# Nanobody replacements against the toxin RelE

The target is the addiction module toxin RelE from the Patescibacteria group, possibly a single domain of it. The site considered here combines a short strand, a helical surface and a loop near the N-terminus.

Target sequence: MANSPKLNFVFSIEFKKILEKMAKKDKLGLKKIEDQIYKIISNPLVGKPLRNVMKNYRRVHIGHFVLVYKIENKEITFADYDHHDRIYKKYSFI

Starting nanobody: EVQLVESGGRLVRTGGSLRLSCAASGDTSIILIIGWFRQAPGKEREVVAEIFYLTGAPWHADFVKGRFTISRDNAKNTVYLQMNSLKPEDTAVYYCAATSLVNEENEYDHWGQGTQVTVSS

Predicted complex (target, then binder):
Amino acid sequence: MANSPKLNFVFSIEFKKILEKMAKKDKLGLKKIEDQIYKIISNPLVGKPLRNVMKNYRRVHIGHFVLVYKIENKEITFADYDHHDRIYKKYSFI
Amino acid sequence: EVQLVESGGRLVRTGGSLRLSCAASGDTSIILIIGWFRQAPGKEREVVAEIFYLTGAPWHADFVKGRFTISRDNAKNTVYLQMNSLKPEDTAVYYCAATSLVNEENEYDHWGQGTQVTVSS
Repeated sequence: MANSPKLNFVFSIEFKKILEKMAKKDKLGLKKIEDQIYKIISNPLVGKPLRNVMKNYRRVHIGHFVLVYKIENKEITFADYDHHDRIYKKYSFI
Repeated sequence: EVQLVESGGRLVRTGGSLRLSCAASGDTSIILIIGWFRQAPGKEREVVAEIFYLTGAPWHADFVKGRFTISRDNAKNTVYLQMNSLKPEDTAVYYCAATSLVNEENEYDHWGQGTQVTVSS
């Protein structure tokens, strides 16, 4: 039987808007993100830390894109998804 | 808007099997997770199983211990709960529910009307 640990999770407002656009234009990309969300909920430490100064922020690569999430107070927040160049530039000034 | 309709609940004997169906309609592109819940008289509603809508990745509560299986038929926008080795303790109203991408809270925001399952001795 396939059981996985269940952890509370939320989507940021920005992340939900990204997923809504993908639901209309890139269903295959959305399926890949959903698969990664399932893996992350089952094992939150599967992604690598995004930056040392951004404690609790983690990321996984999906091809050339990066899914960013945060773990805080036993809750997972799915926060961002974009091309790796834009993700690492966006978070380089924190 | 997403609409969910359950079916398949009926009276069965202890040890029997039953398959519940949850048909989704409307804007199903926004569905992230479908869950089956149950509520027995005098008890709180409890989650039985959940499934990621697009990939079909499942989760089952421990108390159904390999007796119940959630699944999705991609072609029919329908989620099933296969219930085997039924016990009188499984008697409840069974609900399907959905978490959508457009809800700002991560709660089940769409609910079916429920279908009664009764397991007799």

All structures and changes in binding are predicted, not measured. Residues are numbered sequentially along each chain, without an antibody scheme. Each candidate alters the binder and is compared with the template, the best design so far. The first template is the starting nanobody, whose placement on RelE is uncertain.

## p.Phe52Tyr

If we make p.Phe52Tyr, do we lose affinity?

Prediction: Yes, affinity falls. The replacement adds a hydroxyl to an aromatic ring in CDR2. Neither version docks reliably, so contacts cannot explain the loss. The template stays.

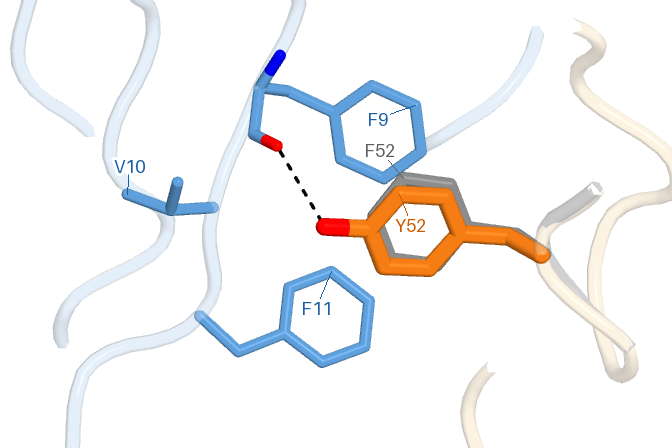
Close-up of p.Phe52Tyr, old binder overlaid on the new pose, with the old side chain gray, the new orange, and target Phe9, Val10 and Phe11 blue. Each close-up shows one of several predicted models, with close polar atoms joined by dashes; only those that persist from model to model count as bonds in the text.

## p.Leu54Gly

Assuming the p.Leu54Gly candidate were built, would it beat the template at binding RelE?

Prediction: Probably not; it would fall short. Glycine removes a hydrophobic side chain and can make CDR2 more flexible. Either might matter, but the binding geometry remains unresolved. The binder keeps Leu54.

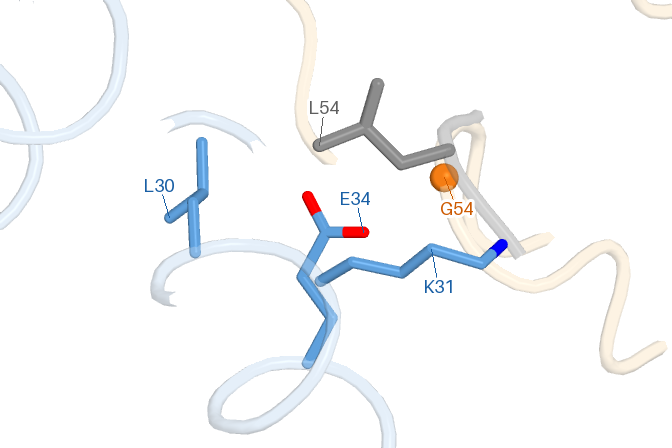
The p.Leu54Gly replacement with target Leu30, Lys31 and Glu34.

## p.Leu32Tyr

Tighter or looser binding after p.Leu32Tyr?

Prediction: Looser. A larger, partly polar ring replaces leucine in CDR1. Without a dependable structure for either complex, the cause is unclear, and leucine stays.

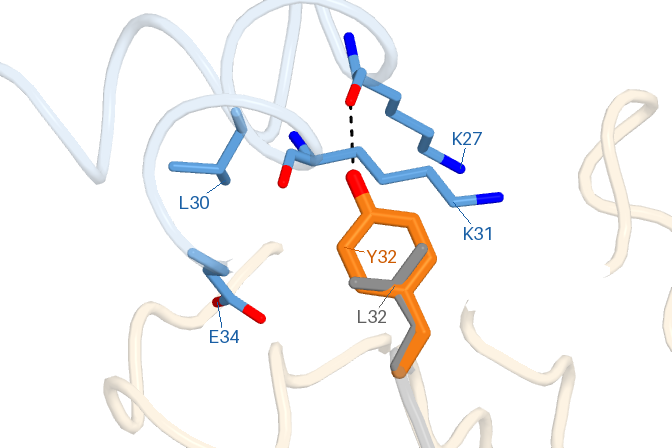
The p.Leu32Tyr replacement with target Lys27, Leu30, Lys31 and Glu34, old binder overlaid on the new pose.

## p.Phe52Ile and p.Leu54Asp

Does the candidate with p.Phe52Ile and p.Leu54Asp show enhanced affinity over the template?

Prediction: No, diminished. CDR2 loses an aromatic ring and gains a negative charge. Placement is still uncertain, and the two effects cannot be separated. Neither replacement is kept.

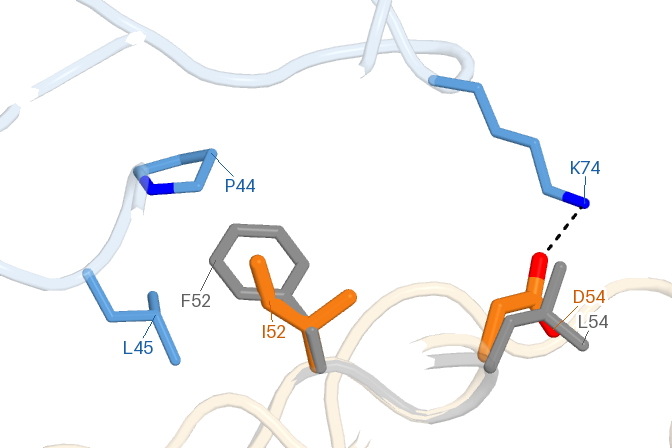
The p.Phe52Ile and p.Leu54Asp pair with target Pro44, Leu45 and Lys74, old binder overlaid on the new pose.

## p.Ala57Thr and p.Trp59Glu

Do p.Ala57Thr and p.Trp59Glu together favour binding or disfavour it?

Prediction: They disfavour it. Both make CDR2 more polar, but no trustworthy contacts show whether that is the reason. The template is unchanged.

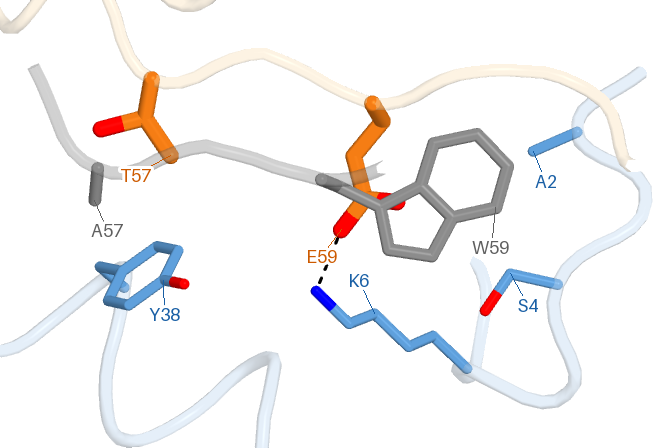
The p.Ala57Thr and p.Trp59Glu pair with target Ala2, Ser4, Lys6 and Tyr38.

## p.Thr99Arg

Is it true that p.Thr99Arg would leave binding unaffected?

Prediction: No, binding would rise sharply. The nanobody now takes a well-defined position. In CDR3, Arg99 lies against target Phe9 and hydrogen-bonds to its backbone. Arginine's length may let it reach the strand where threonine cannot. This candidate becomes the template.

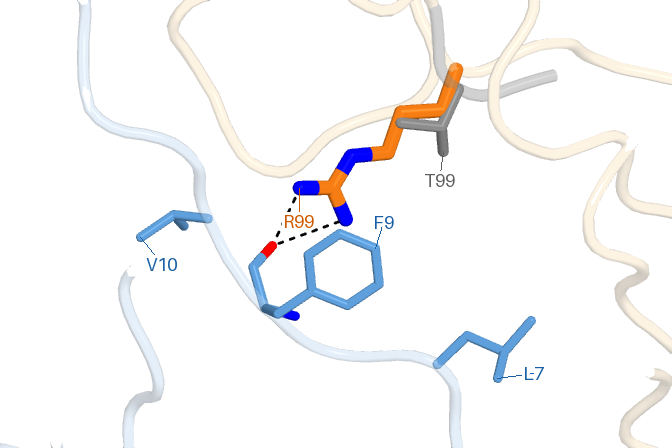
The p.Thr99Arg replacement with target Leu7, Phe9 and Val10.

## p.Asn106Tyr

If we make p.Asn106Tyr, do we lose affinity?

Prediction: Yes, affinity falls. In CDR3, Asn106 rests against target Val10, whereas tyrosine hydrogen-bonds to target Lys6. Binder Glu50 gains a salt bridge to that lysine, but binder Ile33, Glu50 and Phe52 lose contact with target Leu7. The polar gains apparently cannot repay the lost packing, and asparagine stays.

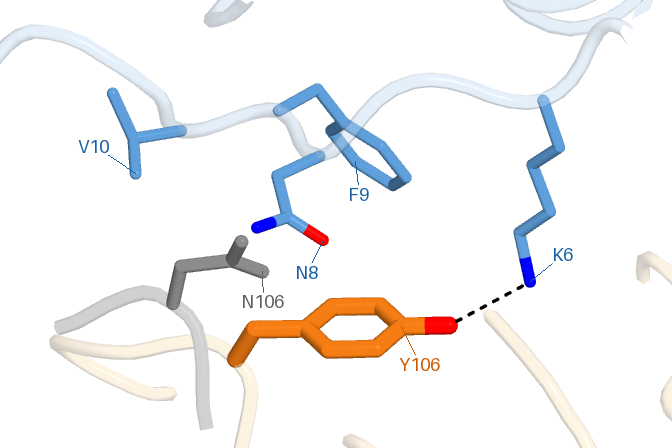
The p.Asn106Tyr replacement with target Lys6, Asn8, Phe9 and Val10.

## p.Pro58His

Would a p.Pro58His candidate, once built, bind better than the template?

Prediction: Probably not; it would fall short. Pro58 in CDR2 grazes target Ser4 and Tyr38; histidine grazes only the latter. Binder Trp59 gains contact with target Tyr38 and Ile41, and binder Glu50 pairs with target Lys6, but packing against target Leu7 and Phe9 is lost. Proline's rigidity may help set the binder's fit, and it is retained.

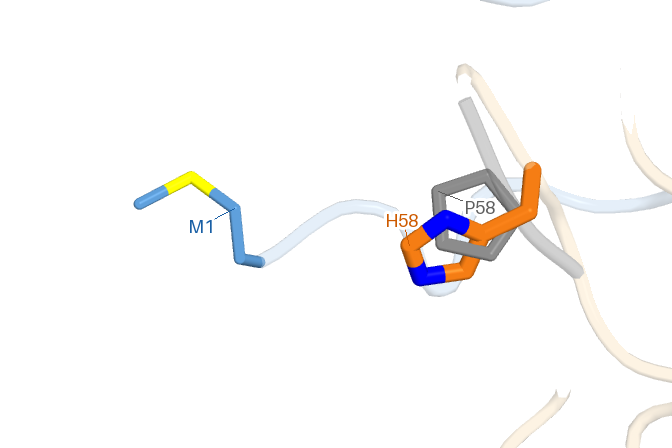
The p.Pro58His replacement with target Met1.

## p.Glu104Asp

Tighter or looser binding after p.Glu104Asp?

Prediction: Neither, really. Both CDR3 residues hydrogen-bond to target Lys16 through their backbone, which probably explains why a shorter acid is tolerated. Binder Trp59 loses its hydrogen bond to the backbone of target Ser4 at no evident cost. The template keeps glutamate.

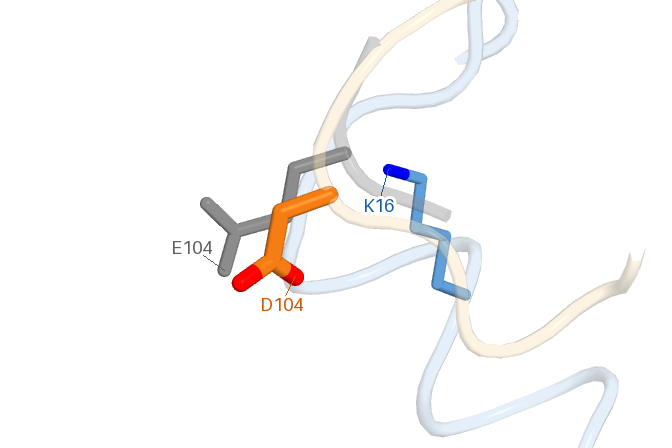
The p.Glu104Asp replacement with target Lys16.

## p.Thr55Ala

Does the p.Thr55Ala candidate show enhanced affinity over the template?

Prediction: Yes, enhanced. Thr55 in CDR2 touches target Lys31, Glu34 and Asp35. Alanine gives up the lysine but keeps the others, including a backbone hydrogen bond to target Glu34. The bond from binder Trp59 to target Ser4 again disappears. A smaller side chain may sit more comfortably against this helix, and the candidate becomes the template.

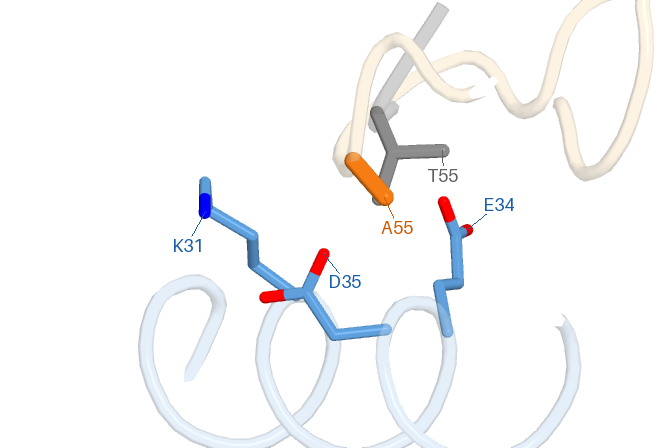
The p.Thr55Ala replacement with target Lys31, Glu34 and Asp35.

## p.Phe52Gly

Does p.Phe52Gly favour binding or disfavour it?

Prediction: It strongly disfavours it. Binder Phe52 nestles among target Phe9, Glu34, Ile37, Tyr38 and Ile41, whereas glycine only skims the tyrosine. Binder Leu54 and Ala55 also lose their backbone bonds to target Glu34, although binder Leu101 gains contact with target Phe11. The ring seems to anchor CDR2 in a largely hydrophobic patch, and it stays.

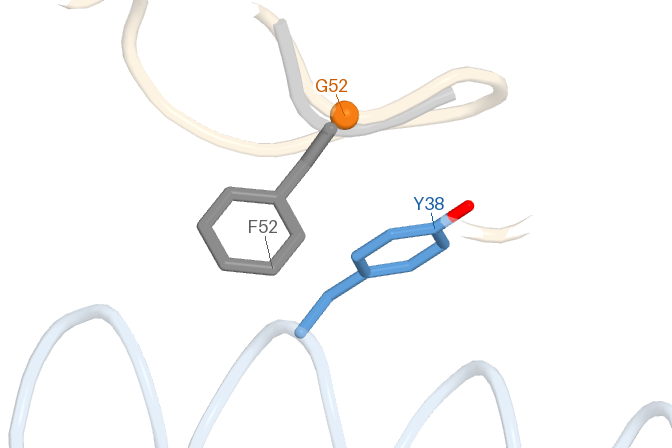
The p.Phe52Gly replacement with target Tyr38, old binder overlaid on the new pose.

## p.Ala55Arg

Is it true that p.Ala55Arg would leave binding unaffected?

Prediction: No, binding would drop steeply. Arginine forms a salt bridge with target Asp35 but loses alanine's backbone bond to target Glu34. Binder Phe52 leaves target Phe9, and binder Pro58 loses its backbone bond to target Tyr38. Despite new polar links to target Asn3 and Lys6, the added bulk probably unseats CDR2. Alanine stays.

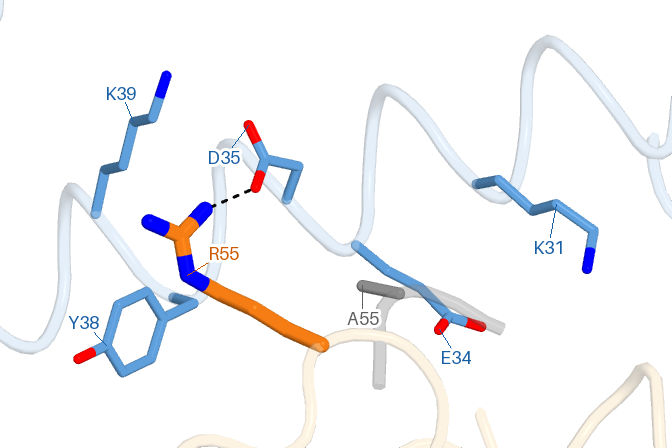
The p.Ala55Arg replacement with target Lys31, Glu34, Asp35, Tyr38 and Lys39.

## p.Phe52Ser

If we make p.Phe52Ser, do we lose affinity?

Prediction: Yes, affinity falls a long way. The nanobody can no longer be placed reliably. Small, polar serine presumably cannot cover the hydrophobic surface that phenylalanine fills around target Ile37, Tyr38 and Ile41. The template stands.

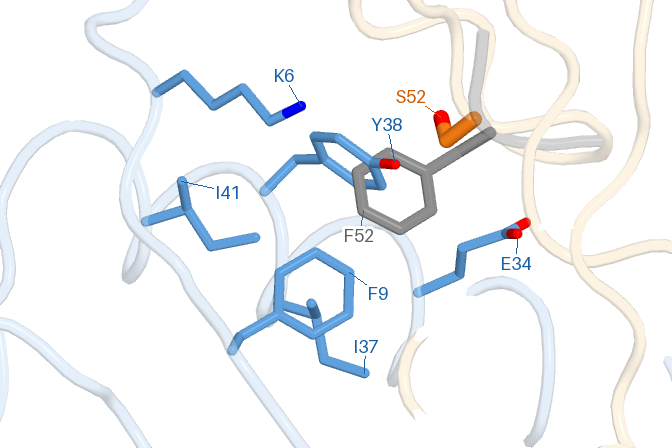
The p.Phe52Ser replacement with target Lys6, Phe9, Glu34, Ile37, Tyr38 and Ile41.

## p.Tyr53Trp and p.Arg99Trp

Assuming a candidate with p.Tyr53Trp and p.Arg99Trp were built, would it beat the template?

Prediction: Most likely, yes. Either ring at CDR2 position 53 only brushes target Glu34. Binder Trp99 meets target Phe9 and Phe11, where arginine meets just the first. Binder Leu101 gains contact with target Glu20, and binder Glu105 a backbone bond to target Lys16, while binder Leu32 leaves target Phe9. Broader aromatic packing is a plausible reason, but neither replacement can take sole credit. Both enter the template.

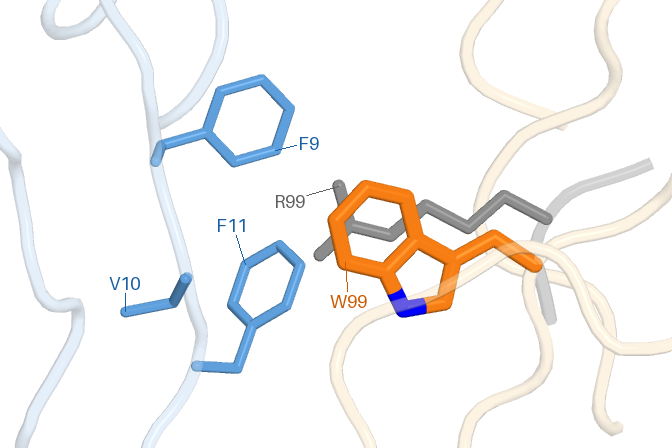
The p.Arg99Trp replacement with target Phe9, Val10 and Phe11.

## p.Ala55Thr

Tighter or looser binding after p.Ala55Thr?

Prediction: Looser. Restoring threonine recovers contact with target Lys31 and preserves those with target Glu34 and Asp35, so contacts alone do not explain the loss. Alanine now wins in two backgrounds, suggesting limited room here, and is kept.

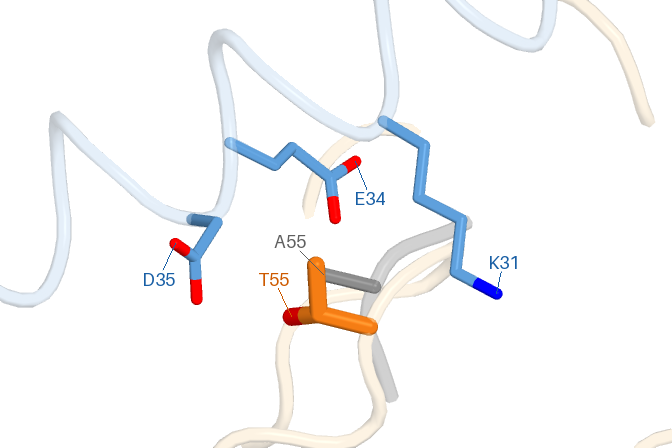
The p.Ala55Thr replacement with target Lys31, Glu34 and Asp35.

## p.Trp53Leu

Does the p.Trp53Leu candidate show enhanced affinity over the template?

Prediction: No, diminished. Both side chains scarcely reach target Glu34, but with leucine, binder Glu105 loses its backbone bond to target Lys16. Tryptophan may support the interface indirectly, and it remains.

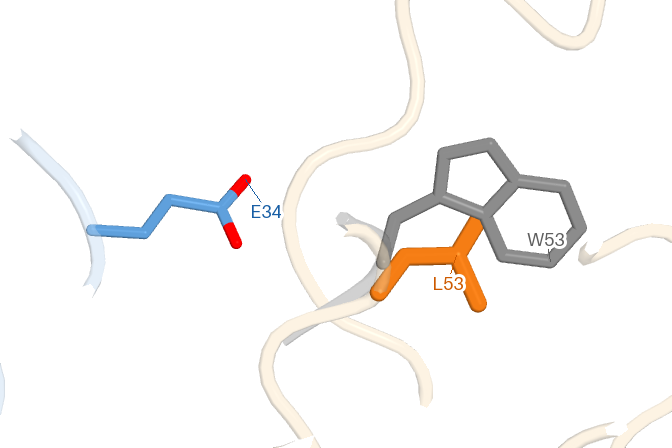
The p.Trp53Leu replacement with target Glu34.

## p.Trp99Met and p.Glu104Ile

Do p.Trp99Met and p.Glu104Ile favour binding or disfavour it?

Prediction: They disfavour it. Methionine touches target Pro5 in place of Phe9 and Phe11, while isoleucine lacks glutamate's backbone bond to target Lys16. Either loss could be responsible, and neither replacement is adopted.

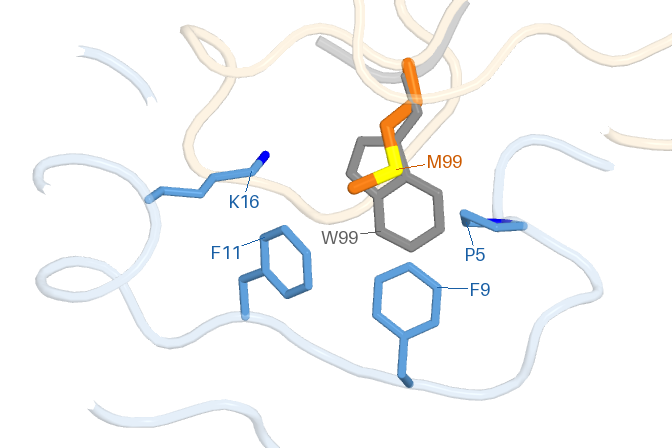
The p.Trp99Met replacement with target Pro5, Phe9, Phe11 and Lys16.

## p.Leu101Gly and p.Asn103Asp

Is it true that p.Leu101Gly with p.Asn103Asp would leave binding unaffected?

Prediction: No, binding would drop greatly. In the template's CDR3, Leu101 lies against target Leu19 and Glu20, and the backbone of Asn103 bonds to target Lys16. The candidate has no dependable placement. Lost packing, greater flexibility or the new charge could contribute. Both replacements are set aside.

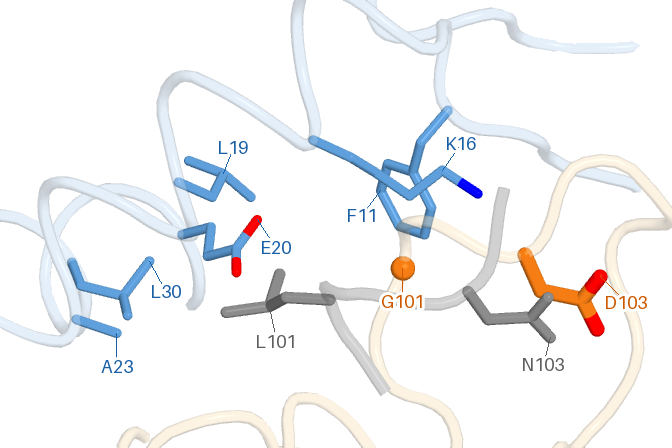
The p.Leu101Gly and p.Asn103Asp candidate overlaid on the template's pose, with target Phe11, Lys16, Leu19, Glu20, Ala23 and Leu30.

## What RelE wants from a binder

The best design carries p.Tyr53Trp, p.Thr55Ala and p.Thr99Trp. It has a confidently modelled interface and is predicted to bind far better than the start.

Final sequence: EVQLVESGGRLVRTGGSLRLSCAASGDTSIILIIGWFRQAPGKEREVVAEIFWLAGAPWHADFVKGRFTISRDNAKNTVYLQMNSLKPEDTAVYYCAAWSLVNEENEYDHWGQGTQVTVSS

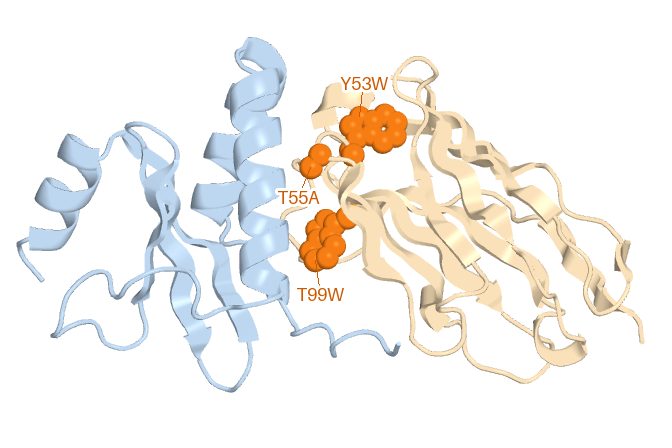
The final complex, target pale blue and binder pale orange, with side chains that differ from the start as orange spheres.

In binder CDR2, the predictions favour phenylalanine at 52 against target Ile37, Tyr38 and Ile41, leucine at 54 beside target Leu30 and Lys31, and a small alanine at 55. The backbones of the latter two hydrogen-bond to target Glu34. Tryptophan is preferred to leucine at binder position 53, and proline to histidine at 58.

In binder CDR3, they favour a large side chain at 99 that reaches the target's aromatic strand, with tryptophan in the best combination. They also favour keeping binder Leu101 against target Leu19, the binder backbone from 103 to 105 bonded to target Lys16, and binder Asn106 beside target Val10. The evidence for Trp99 and Leu101 comes from paired replacements.

The predictions argue most strongly against shrinking binder Phe52, placing arginine at 55, or combining glycine at 101 with aspartate at 103. Here, a new salt bridge does not appear to make up for disturbed packing and lost backbone bonds.